# Mutating a helical minibinder against pyrrolidone-carboxylate peptidase

The target was pyrrolidone-carboxylate peptidase from a Pseudobdellovibrionaceae bacterium: MAKIILTGFKPFMGDLTNPSEIICSSVSSPHLIAQVLPVDFNQAFLDLKKTIELEKPDHVIMLGLASGRDRISLEKVALNWNESKYPDEAGNCVNRSKINPANEPLALMTSFPINELQDFLDKKKYPVQMSFSAGTYVCNNLYYKVLTEFPELKSIFIHVPYFTEVNQEMQINLIKDVLVFCSLR

The starting binder was a minibinder of 67 residues: QESFDELFRRALEALEKRGGAKSSEADDDEIIERAFAALAELLERNDDYEEAMDEFLRQFEEFLRSQ

Backbone model:
């Protein structure tokens, strides 16, 4: 039986809620571990790493809010780069620098079957798109670290818009179908 | 300026049309790797991410025309 970790992020930057947290808390199944992460360049990965090592999942699905987008984004690429104008929730600011200086390539592509996932979701008429930049803030930092440290896991980051752009019910149903997709693999 | 995601999507579509069939996942990955290698070089030369991204988009468009 496939074991899946699903993550979301706590509210940040003055928001009272975060769609990724709400979605993450709205789904459950016997083989699903749901975990809400801090918006923290260091602690988010440390918390998720502990859960990965304890649960030994087959899939890791990471959700985060992408303000300014009007559809769900399937992230193909994690950048080996930090650059943020804004601090994280702990007050950390990162300057322009590689996340892992020992790694030469800037881009790390997921081994998750993302093209098949996009086709599966497109057939169900969900508003999804492929994305090639998860930004250079906490979401990308987490994604890059997971892909780097656990290359054998089928891990993907999915950016979700505000519920005013794609309603809550549709986003929750989309993520439930992602979990179905993972169970069939 | 065209966003990075839009430019990448156009590149993938252009490759599918050139071949007369859908590009393979391996072909797409090669294009993506080349693009990010170019971006990495620009980031090393520039102090501003926005300036590096703008130059990258210009160079990537030239790369697509040369294909």
């Amino acid at each position: 039986m496939a074991k899946i970790i699903l993550t979301g992020f706590k509210p940040f930057m003055g928001d009272l809620t975060n769609p990724s947290e709400i979605i993450c808390s709205s789904v459950s199944s016997p083989h699903l571990i749901a975990q809400v992460l801090p918006v923290d360049f260091n602690q988010a990965f440390l918390d998720l790493k502990k859960t990965i090592e304890l649960e030994k999942p087959d899939h890791v699905i990471m959700l985060g809010l992408a303000s300014g987008r009007d559809r769900i984004s399937l992230e193909k690429v994690a950048l080996n780069w930090n650059e943020s104008k804004y601090p994280d929730e702990a007050g950390n600011c990162v300057n322009r620098s590689k996340i892992n200086p020992a790694n030469e390539p800037l881009a790390l592509m997921t081994s998750f079957p993302i093209n098949e996932l996009q086709d599966f979701l497109d057939k169900k008429k969900y508003p999804v798109q492929m994305s090639f930049s998860a930004g250079t803030y906490v979401c990308n930092n987490l994604y890059y670290k997971v892909l780097t440290e656990f290359p054998e896991l089928k891990s993907i980051f999915i950016h979700v818009p505000y519920f005013t752009e794609v309603n809550q019910e549709m986003q929750i149903n989309l993520i439930k179908d992602v979990l179905v997709f993972c169970s069939l693999r | 300026q065209e966003s990075f995601d839009e430019l990448f999507r156009r590149a993938l579509e252009a490759l599918e049309k050139r071949g007369g069939a859908k590009s393979s996942e391996a072909d797409d990955d090669e294009i993506i790797e080349r693009a990010f290698a170019a971006l990495a070089e620009l980031l090393e030369r520039n102090d501003d991410y926005e300036e590096a991204m703008d130059e990258f988009l210009r160079q990537f468009e030239e790369f697509l025309r040369s294909q």

The site lay across target strands bearing Val77, Leu79, Ala107, Met109, Met130 and Ser131, with helical Ile114 and Asn115 alongside. Loops contributed Lys76, Trp81, Glu83, Lys85, Arg96, Leu106, Phe132, Ser133 and Thr136.

All structures and effects described here were computed, and none was confirmed by experiment. Each round mutated the best design so far, called the parent, and was judged against it. The starting binder could not be placed on the target with confidence.

## Round 1: p.Tyr49Phe

With p.Tyr49Phe, in the binder's third helix, predicted affinity rose, and the variant became the parent. The binder now had a defined position, with Phe49 resting against target Trp81, Glu83 and Thr136 and its backbone hydrogen-bonding to Glu83.

Phenylalanine is tyrosine without the hydroxyl, a group that is costly to bury unless it finds a partner. A plain ring may therefore have suited this patch better, although there was no reliable view of Tyr49 for comparison.

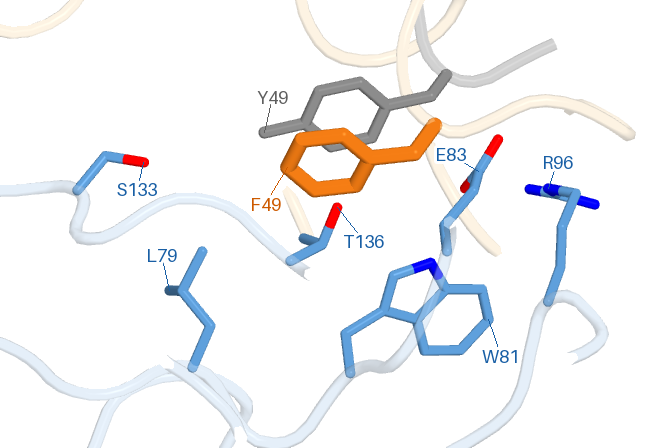
The p.Tyr49Phe site, with the old side chain in gray, the new one in orange and target residues, including Trp81, Glu83 and Thr136, in blue. Dashes in these pictures mark polar contacts in a single prediction; the text goes by what most predictions agree on, which may be fewer bonds.

## Round 2: p.Ala40Gly

The second-helix mutation p.Ala40Gly left predicted affinity about the same and was not kept. Ala40 had leaned on target Leu106, which glycine only grazed. Elsewhere, binder Gln1 replaced Asp5 in bonding to the target Ser133 backbone, the binder Leu43 backbone bonded to target Arg96, and binder Phe49 lost touch with Trp81. Either the alanine methyl contributed little or these shifts offset its loss.

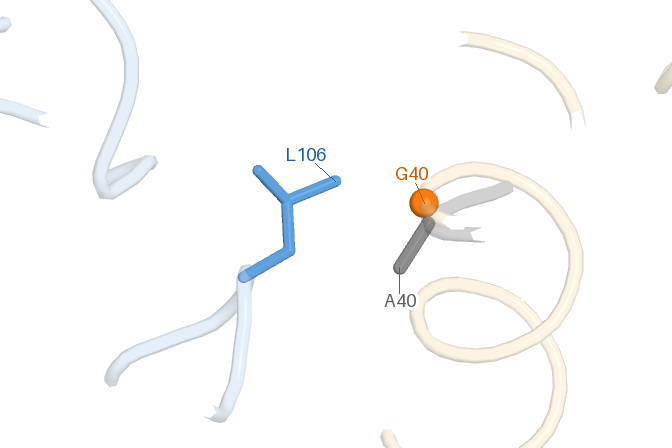
Binder mutation p.Ala40Gly beside target Leu106.

## Round 3: p.Phe4Ala

The p.Phe4Ala variant was a far poorer predicted binder and was discarded. In the parent, Phe4 of the first helix lay against target Phe132 and Ser133. With only a methyl in place of the ring, the binder no longer had a reliable position. A large side chain here probably helped to anchor the helix, and may also have supported the binder's own fold.

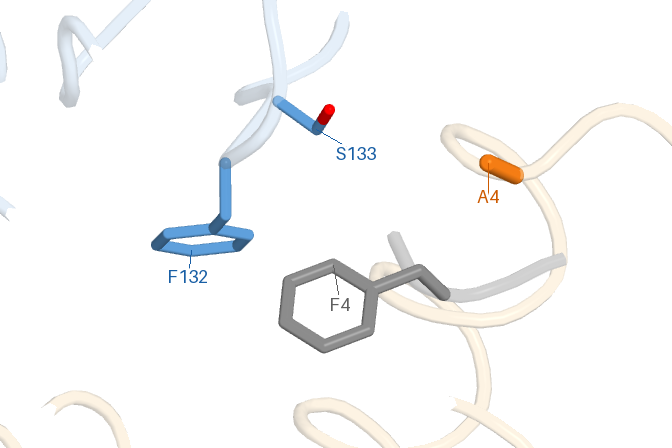
The p.Phe4Ala variant laid onto the parent's pose, with target Phe132 and Ser133.

## Round 4: p.Asp48Gly

Predicted affinity increased with p.Asp48Gly, which was carried forward. Asp48, in the loop before the binder's third helix, had held a negative charge close to target Glu83. Glycine removed that charge and made only glancing contact with Glu83 and Arg96. Neighbouring Phe49 also reached target Leu79, while binder Asp5 lost its bond to the Ser133 backbone.

Relief of repulsion was the likeliest explanation. A mutation can help by taking away an unfavorable interaction, even if the new residue offers little itself.

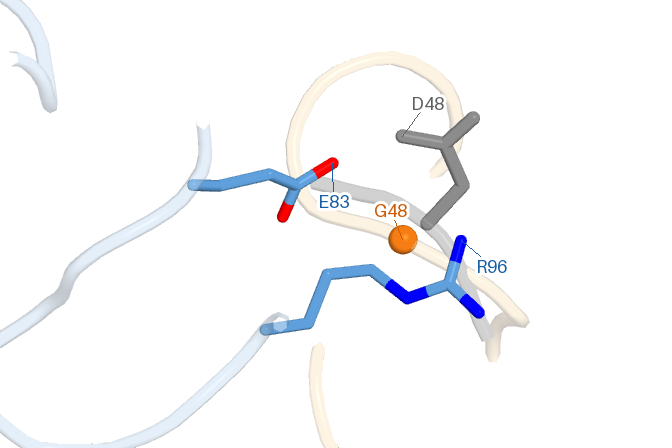
Binder mutation p.Asp48Gly with target Glu83 and Arg96.

## Round 5: p.Asp5Trp + p.Glu25Asp + p.Ala40His

The combination p.Asp5Trp + p.Glu25Asp + p.Ala40His was predicted to bind far more weakly and was dropped. Its placement on the target became uncertain. In the parent, binder Asp5 had hydrogen-bonded to target Ser131 and the Phe132 backbone, Glu25 had formed a salt bridge with target Lys76, and Ala40 had touched target Leu106.

Tryptophan cannot mimic a small carboxylate, aspartate has less reach than glutamate, and histidine needs more room than alanine. Any of these could have mattered, and the round did not separate them.

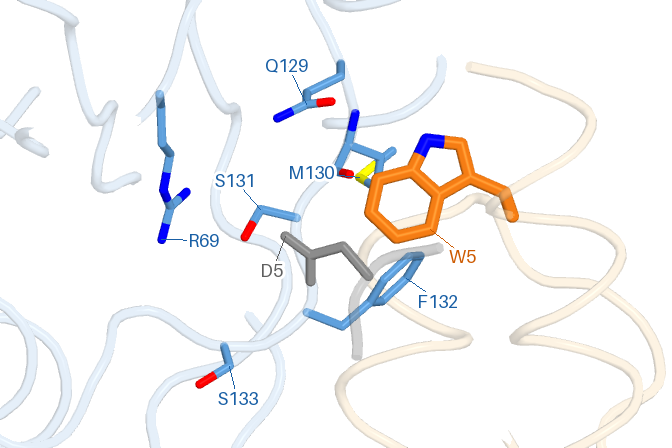
Mutation p.Asp5Trp, with the variant laid onto the parent's pose, near target Ser131, Phe132 and Ser133.

## Round 6: p.Phe36Leu

Predicted affinity fell steeply with p.Phe36Leu, so the parent stayed. Phe36, in the binder's second helix, had covered a hydrophobic patch of target Val77, Leu79, Leu106 and Ala107. The leucine variant found no dependable position. Leucine is also hydrophobic, but it is smaller and branched, which suggested that spanning this patch took the breadth of an aromatic ring.

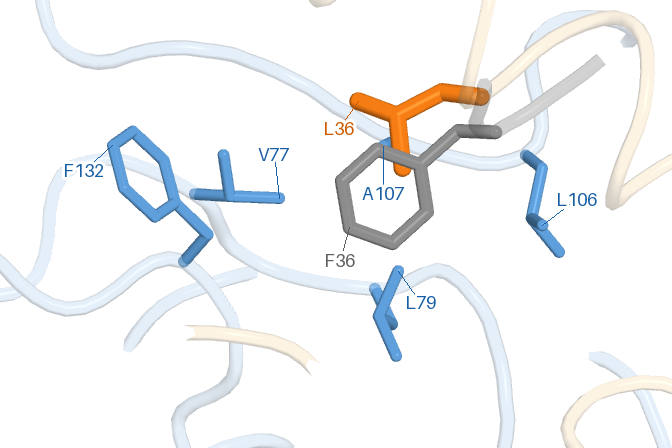
Binder mutation p.Phe36Leu among target Val77, Leu79, Leu106, Ala107 and Phe132.

## Round 7: p.Leu39Tyr

The binder carrying p.Leu39Tyr was predicted to bind more weakly and was set aside. Leu39, one helical turn from Phe36, had sat against target Leu106, and with tyrosine the complex could no longer be modelled confidently. The longer, rigid side chain and its polar tip may have fitted badly where two leucines had nestled together.

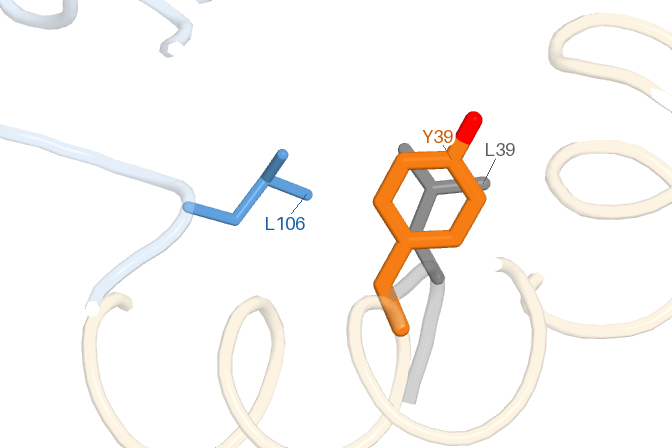
Binder mutation p.Leu39Tyr next to target Leu106.

## Round 8: p.Phe4Trp + p.Arg9His + p.Leu12Ile

Together, p.Phe4Trp + p.Arg9His + p.Leu12Ile made little difference to predicted affinity and were not retained. All lay in the binder's first helix. Trp4 kept the contact with target Phe132 but not that with Ser133. Arg9 had hydrogen-bonded to target Gln129 and the Met130 backbone, whereas His9 merely brushed Met130 and Phe132. Ile12 did not maintain the hold that Leu12 had on Phe132.

The lost contacts did not account for the neutral result, and opposing effects may have cancelled. Still, the tolerance of tryptophan fitted the idea that position 4 needed bulk.

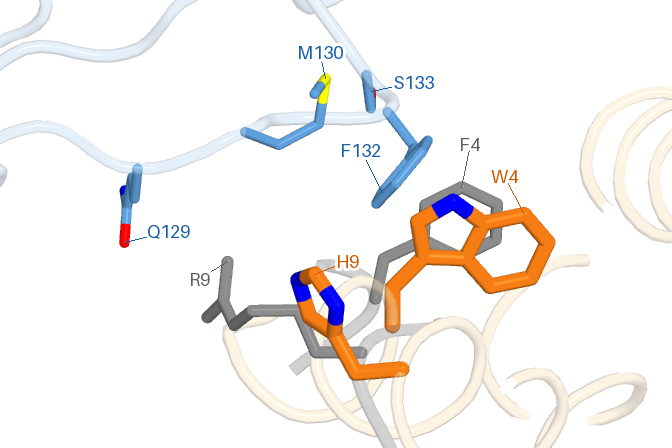
Binder mutations p.Arg9His and p.Phe4Trp with target Gln129, Met130, Phe132 and Ser133.

## Round 9: p.Asp47Gly

The loop mutation p.Asp47Gly gave a better predicted binder, which became the parent. The Asp47 backbone had hydrogen-bonded to target Arg96, while Gly47 only skimmed Trp81 and Arg96. Binder Glu51 gained a salt bridge with Arg96, though it also came near the like charge of target Glu83.

Glycine permits backbone angles that other residues resist, so the loop may have settled more comfortably. With contacts both gained and lost, the cause remained uncertain.

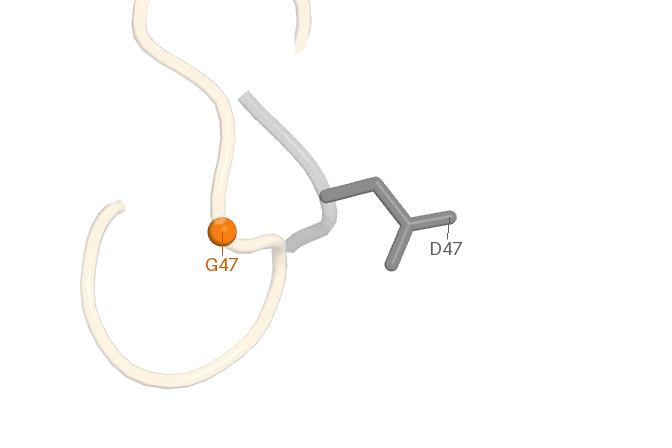
Binder mutation p.Asp47Gly, with no target residue near enough to be drawn.

## Round 10: p.Phe8Met + p.Lys17Arg + p.Glu33Ala

Predicted affinity rose with p.Phe8Met + p.Lys17Arg + p.Glu33Ala, and all were kept. In the binder's first helix, Met8 lay against target Phe132 as Phe8 had, and position 17 made no lasting target contact with either residue. In the second helix, Ala33 gave up most of the contact that Glu33 had made with target Met109.

Flexible methionine may have moulded better to the target's ring, or removing a charge beside nonpolar Met109 may have helped. No new contact explained the gain, and no single mutation could be credited.

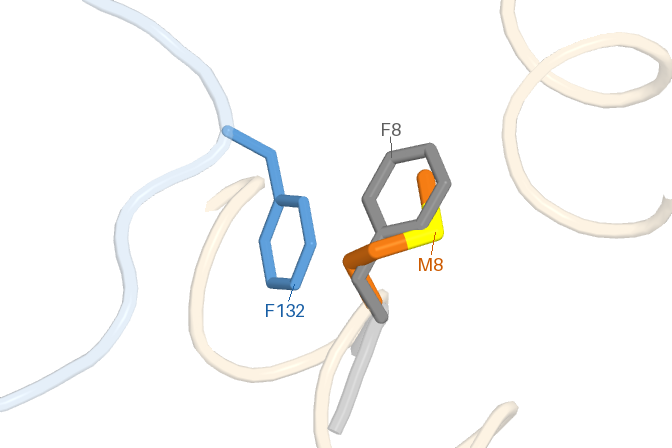
Binder mutation p.Phe8Met beside target Phe132.

## Round 11: p.Ala40Glu

With p.Ala40Glu, predicted affinity held roughly level, and the parent was unchanged. Where alanine had touched only target Leu106, Glu40 also reached Pro105, hydrogen-bonded to the Leu106 backbone and formed a salt bridge with Lys98. Binder Phe4 and Phe36 added contacts with target Ser133 and Leu106, respectively.

Polar interactions at a surface often only repay the cost of displacing water and immobilizing a flexible side chain. That may be why a longer list of contacts brought no benefit.

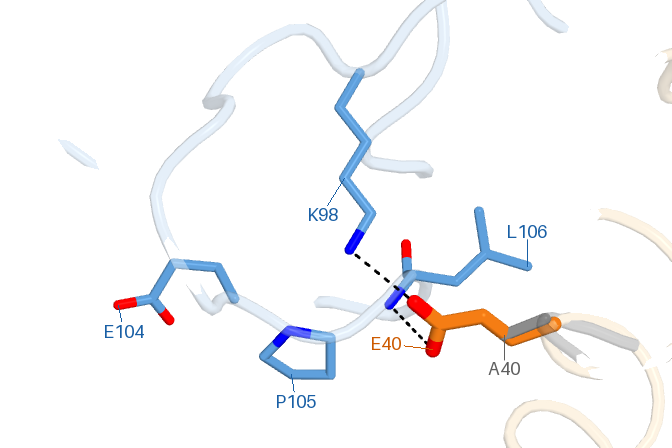
Binder mutation p.Ala40Glu with target Lys98, Glu104, Pro105 and Leu106.

## Round 12: p.Leu12Phe + p.Glu30Ala

The pair p.Leu12Phe + p.Glu30Ala was predicted to bind more tightly and passed into the parent. Binder Phe12, like the leucine before it, met target Phe132. Position 30, in the second helix, stayed clear of the target, but Glu25 in that helix gained contact and a hydrogen bond with target Asn115.

A ring could have offered Phe132 more surface, while alanine could have steadied the helix and thinned an acidic stretch. Their contributions were not separated.

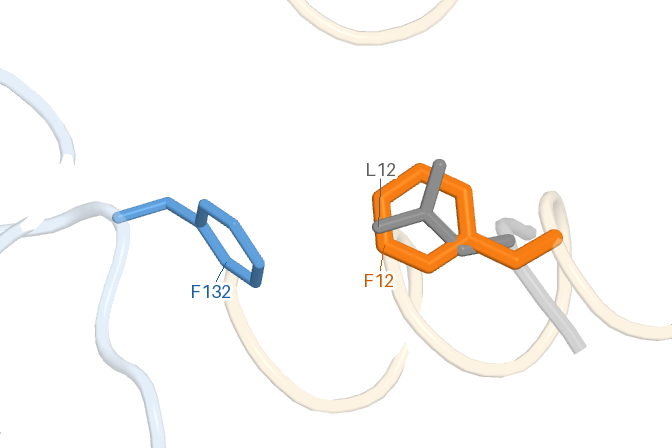
Binder mutation p.Leu12Phe against target Phe132.

## Round 13: p.Arg9Glu + p.Ala40Glu

Predicted affinity decreased with p.Arg9Glu + p.Ala40Glu, and neither was kept. Binder Glu40 made the same contacts as in round 11. Glu9 lost the arginine's hydrogen bond to the target Met130 backbone and only lightly touched Met130 and Phe132, while binder Asp5 lost a bond to Ser133.

Because p.Ala40Glu alone had been neutral in an earlier parent, suspicion fell on p.Arg9Glu. Yet His9 had lost the same backbone bond in round 8 with no net penalty. The introduced negative charge, a turn away from Asp5, may thus have mattered more than the missing bond.

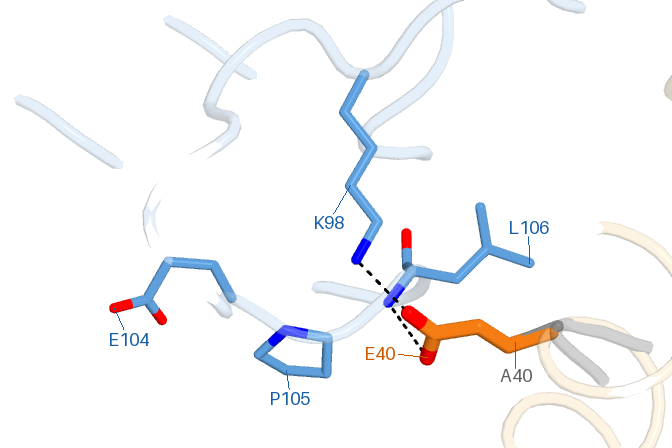
Binder mutation p.Ala40Glu near target Lys98, Pro105 and Leu106.

## Round 14: p.Glu41Val

The p.Glu41Val variant was predicted to bind about as tightly as the parent and was not adopted. Neither glutamate nor valine at this second-helix position engaged the target consistently, which probably explained why such different chemistry had so little effect.

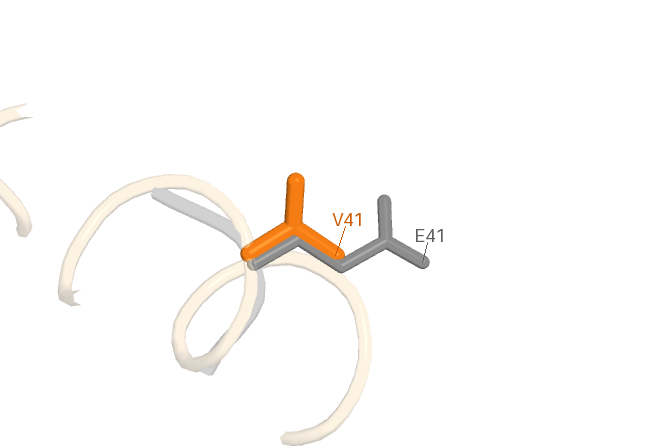
Binder mutation p.Glu41Val, with no target residue within drawing distance.

## Round 15: p.Glu2Pro + p.Phe36Tyr + p.Gly48Thr

The set p.Glu2Pro + p.Phe36Tyr + p.Gly48Thr produced a better predicted binder and was retained. Position 2, near the binder's amino terminus, remained away from the target. Tyr36 preserved the ring's contacts with target Val77, Leu79 and Ala107 and added a hydrogen bond to the Phe132 backbone. Thr48, uncharged like glycine, stayed at the fringe of target Glu83 and Arg96.

The backbones of binder Leu43, Asn46 and Gly47 gained hydrogen bonds to Arg96, while binder Glu51 lost both its salt bridge with Arg96 and its proximity to Glu83. A hydroxyl with a ready partner was one plausible source of the gain and the reorganized loop another, but neither was isolated.

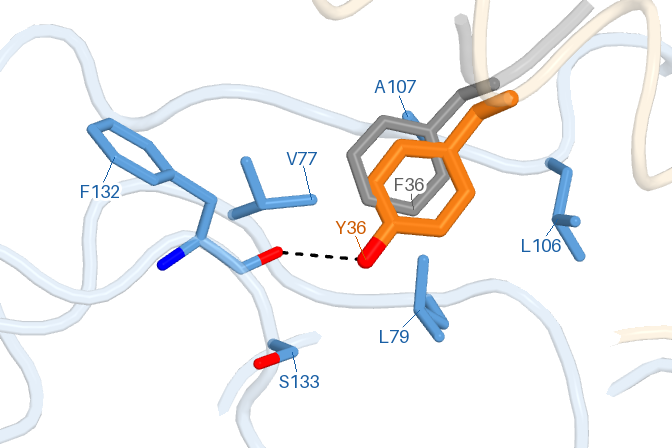
Binder mutation p.Phe36Tyr with target Val77, Leu79, Ala107 and Phe132.

## The resulting design

The round 15 variant was the best overall, with a confidently modelled interface and a predicted affinity far above that of the starting binder.

Its sequence was: QPSFDELMRRAFEALERRGGAKSSEADDDAIIARAYAALAELLERNGTFEEAMDEFLRQFEEFLRSQ

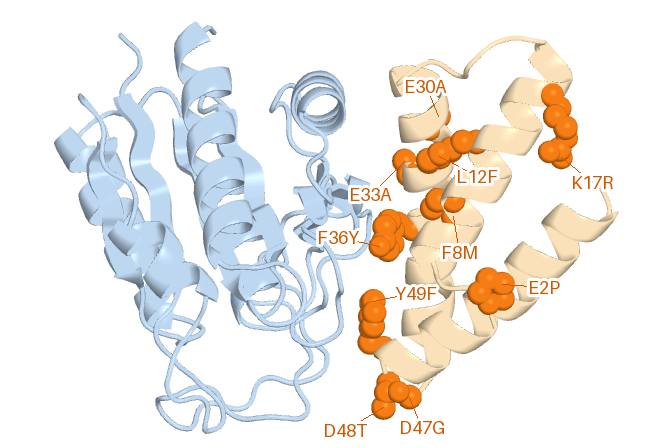
The whole final complex, with the target in pale blue, the binder in pale orange and side chains that differ from the start as orange spheres.

## What the predictions favored

The predictions favored nonpolar side chains around target Phe132, supplied by binder Phe4, Met8, Phe12 and Ile32, with a large residue at position 4. They favored an aromatic ring at binder position 36 over target Val77, Leu79 and Ala107, leucine at 39 against Leu106, and phenylalanine at 49 against Leu79, Trp81, Glu83 and Thr136.

Polar contacts bordered these patches, though their individual worth was not established. Binder Asp5 bonded to target Ser131, Ser133 and the Phe132 backbone, and Arg9 to the Met130 backbone. Binder Glu25 and Asp29 paired with target Lys76, and Glu50 with Lys85. In the binder loop facing Glu83 and Arg96, the predictions preferred glycine at 47 and an uncharged residue at 48.

The choices to avoid were alanine at binder position 4, leucine at 36, tyrosine at 39 or 49, aspartate at 47 or 48 and, less certainly, glutamate at 9. The combined mutations of round 5 also fared badly, while changes at 40 or 41 alone offered no predicted gain.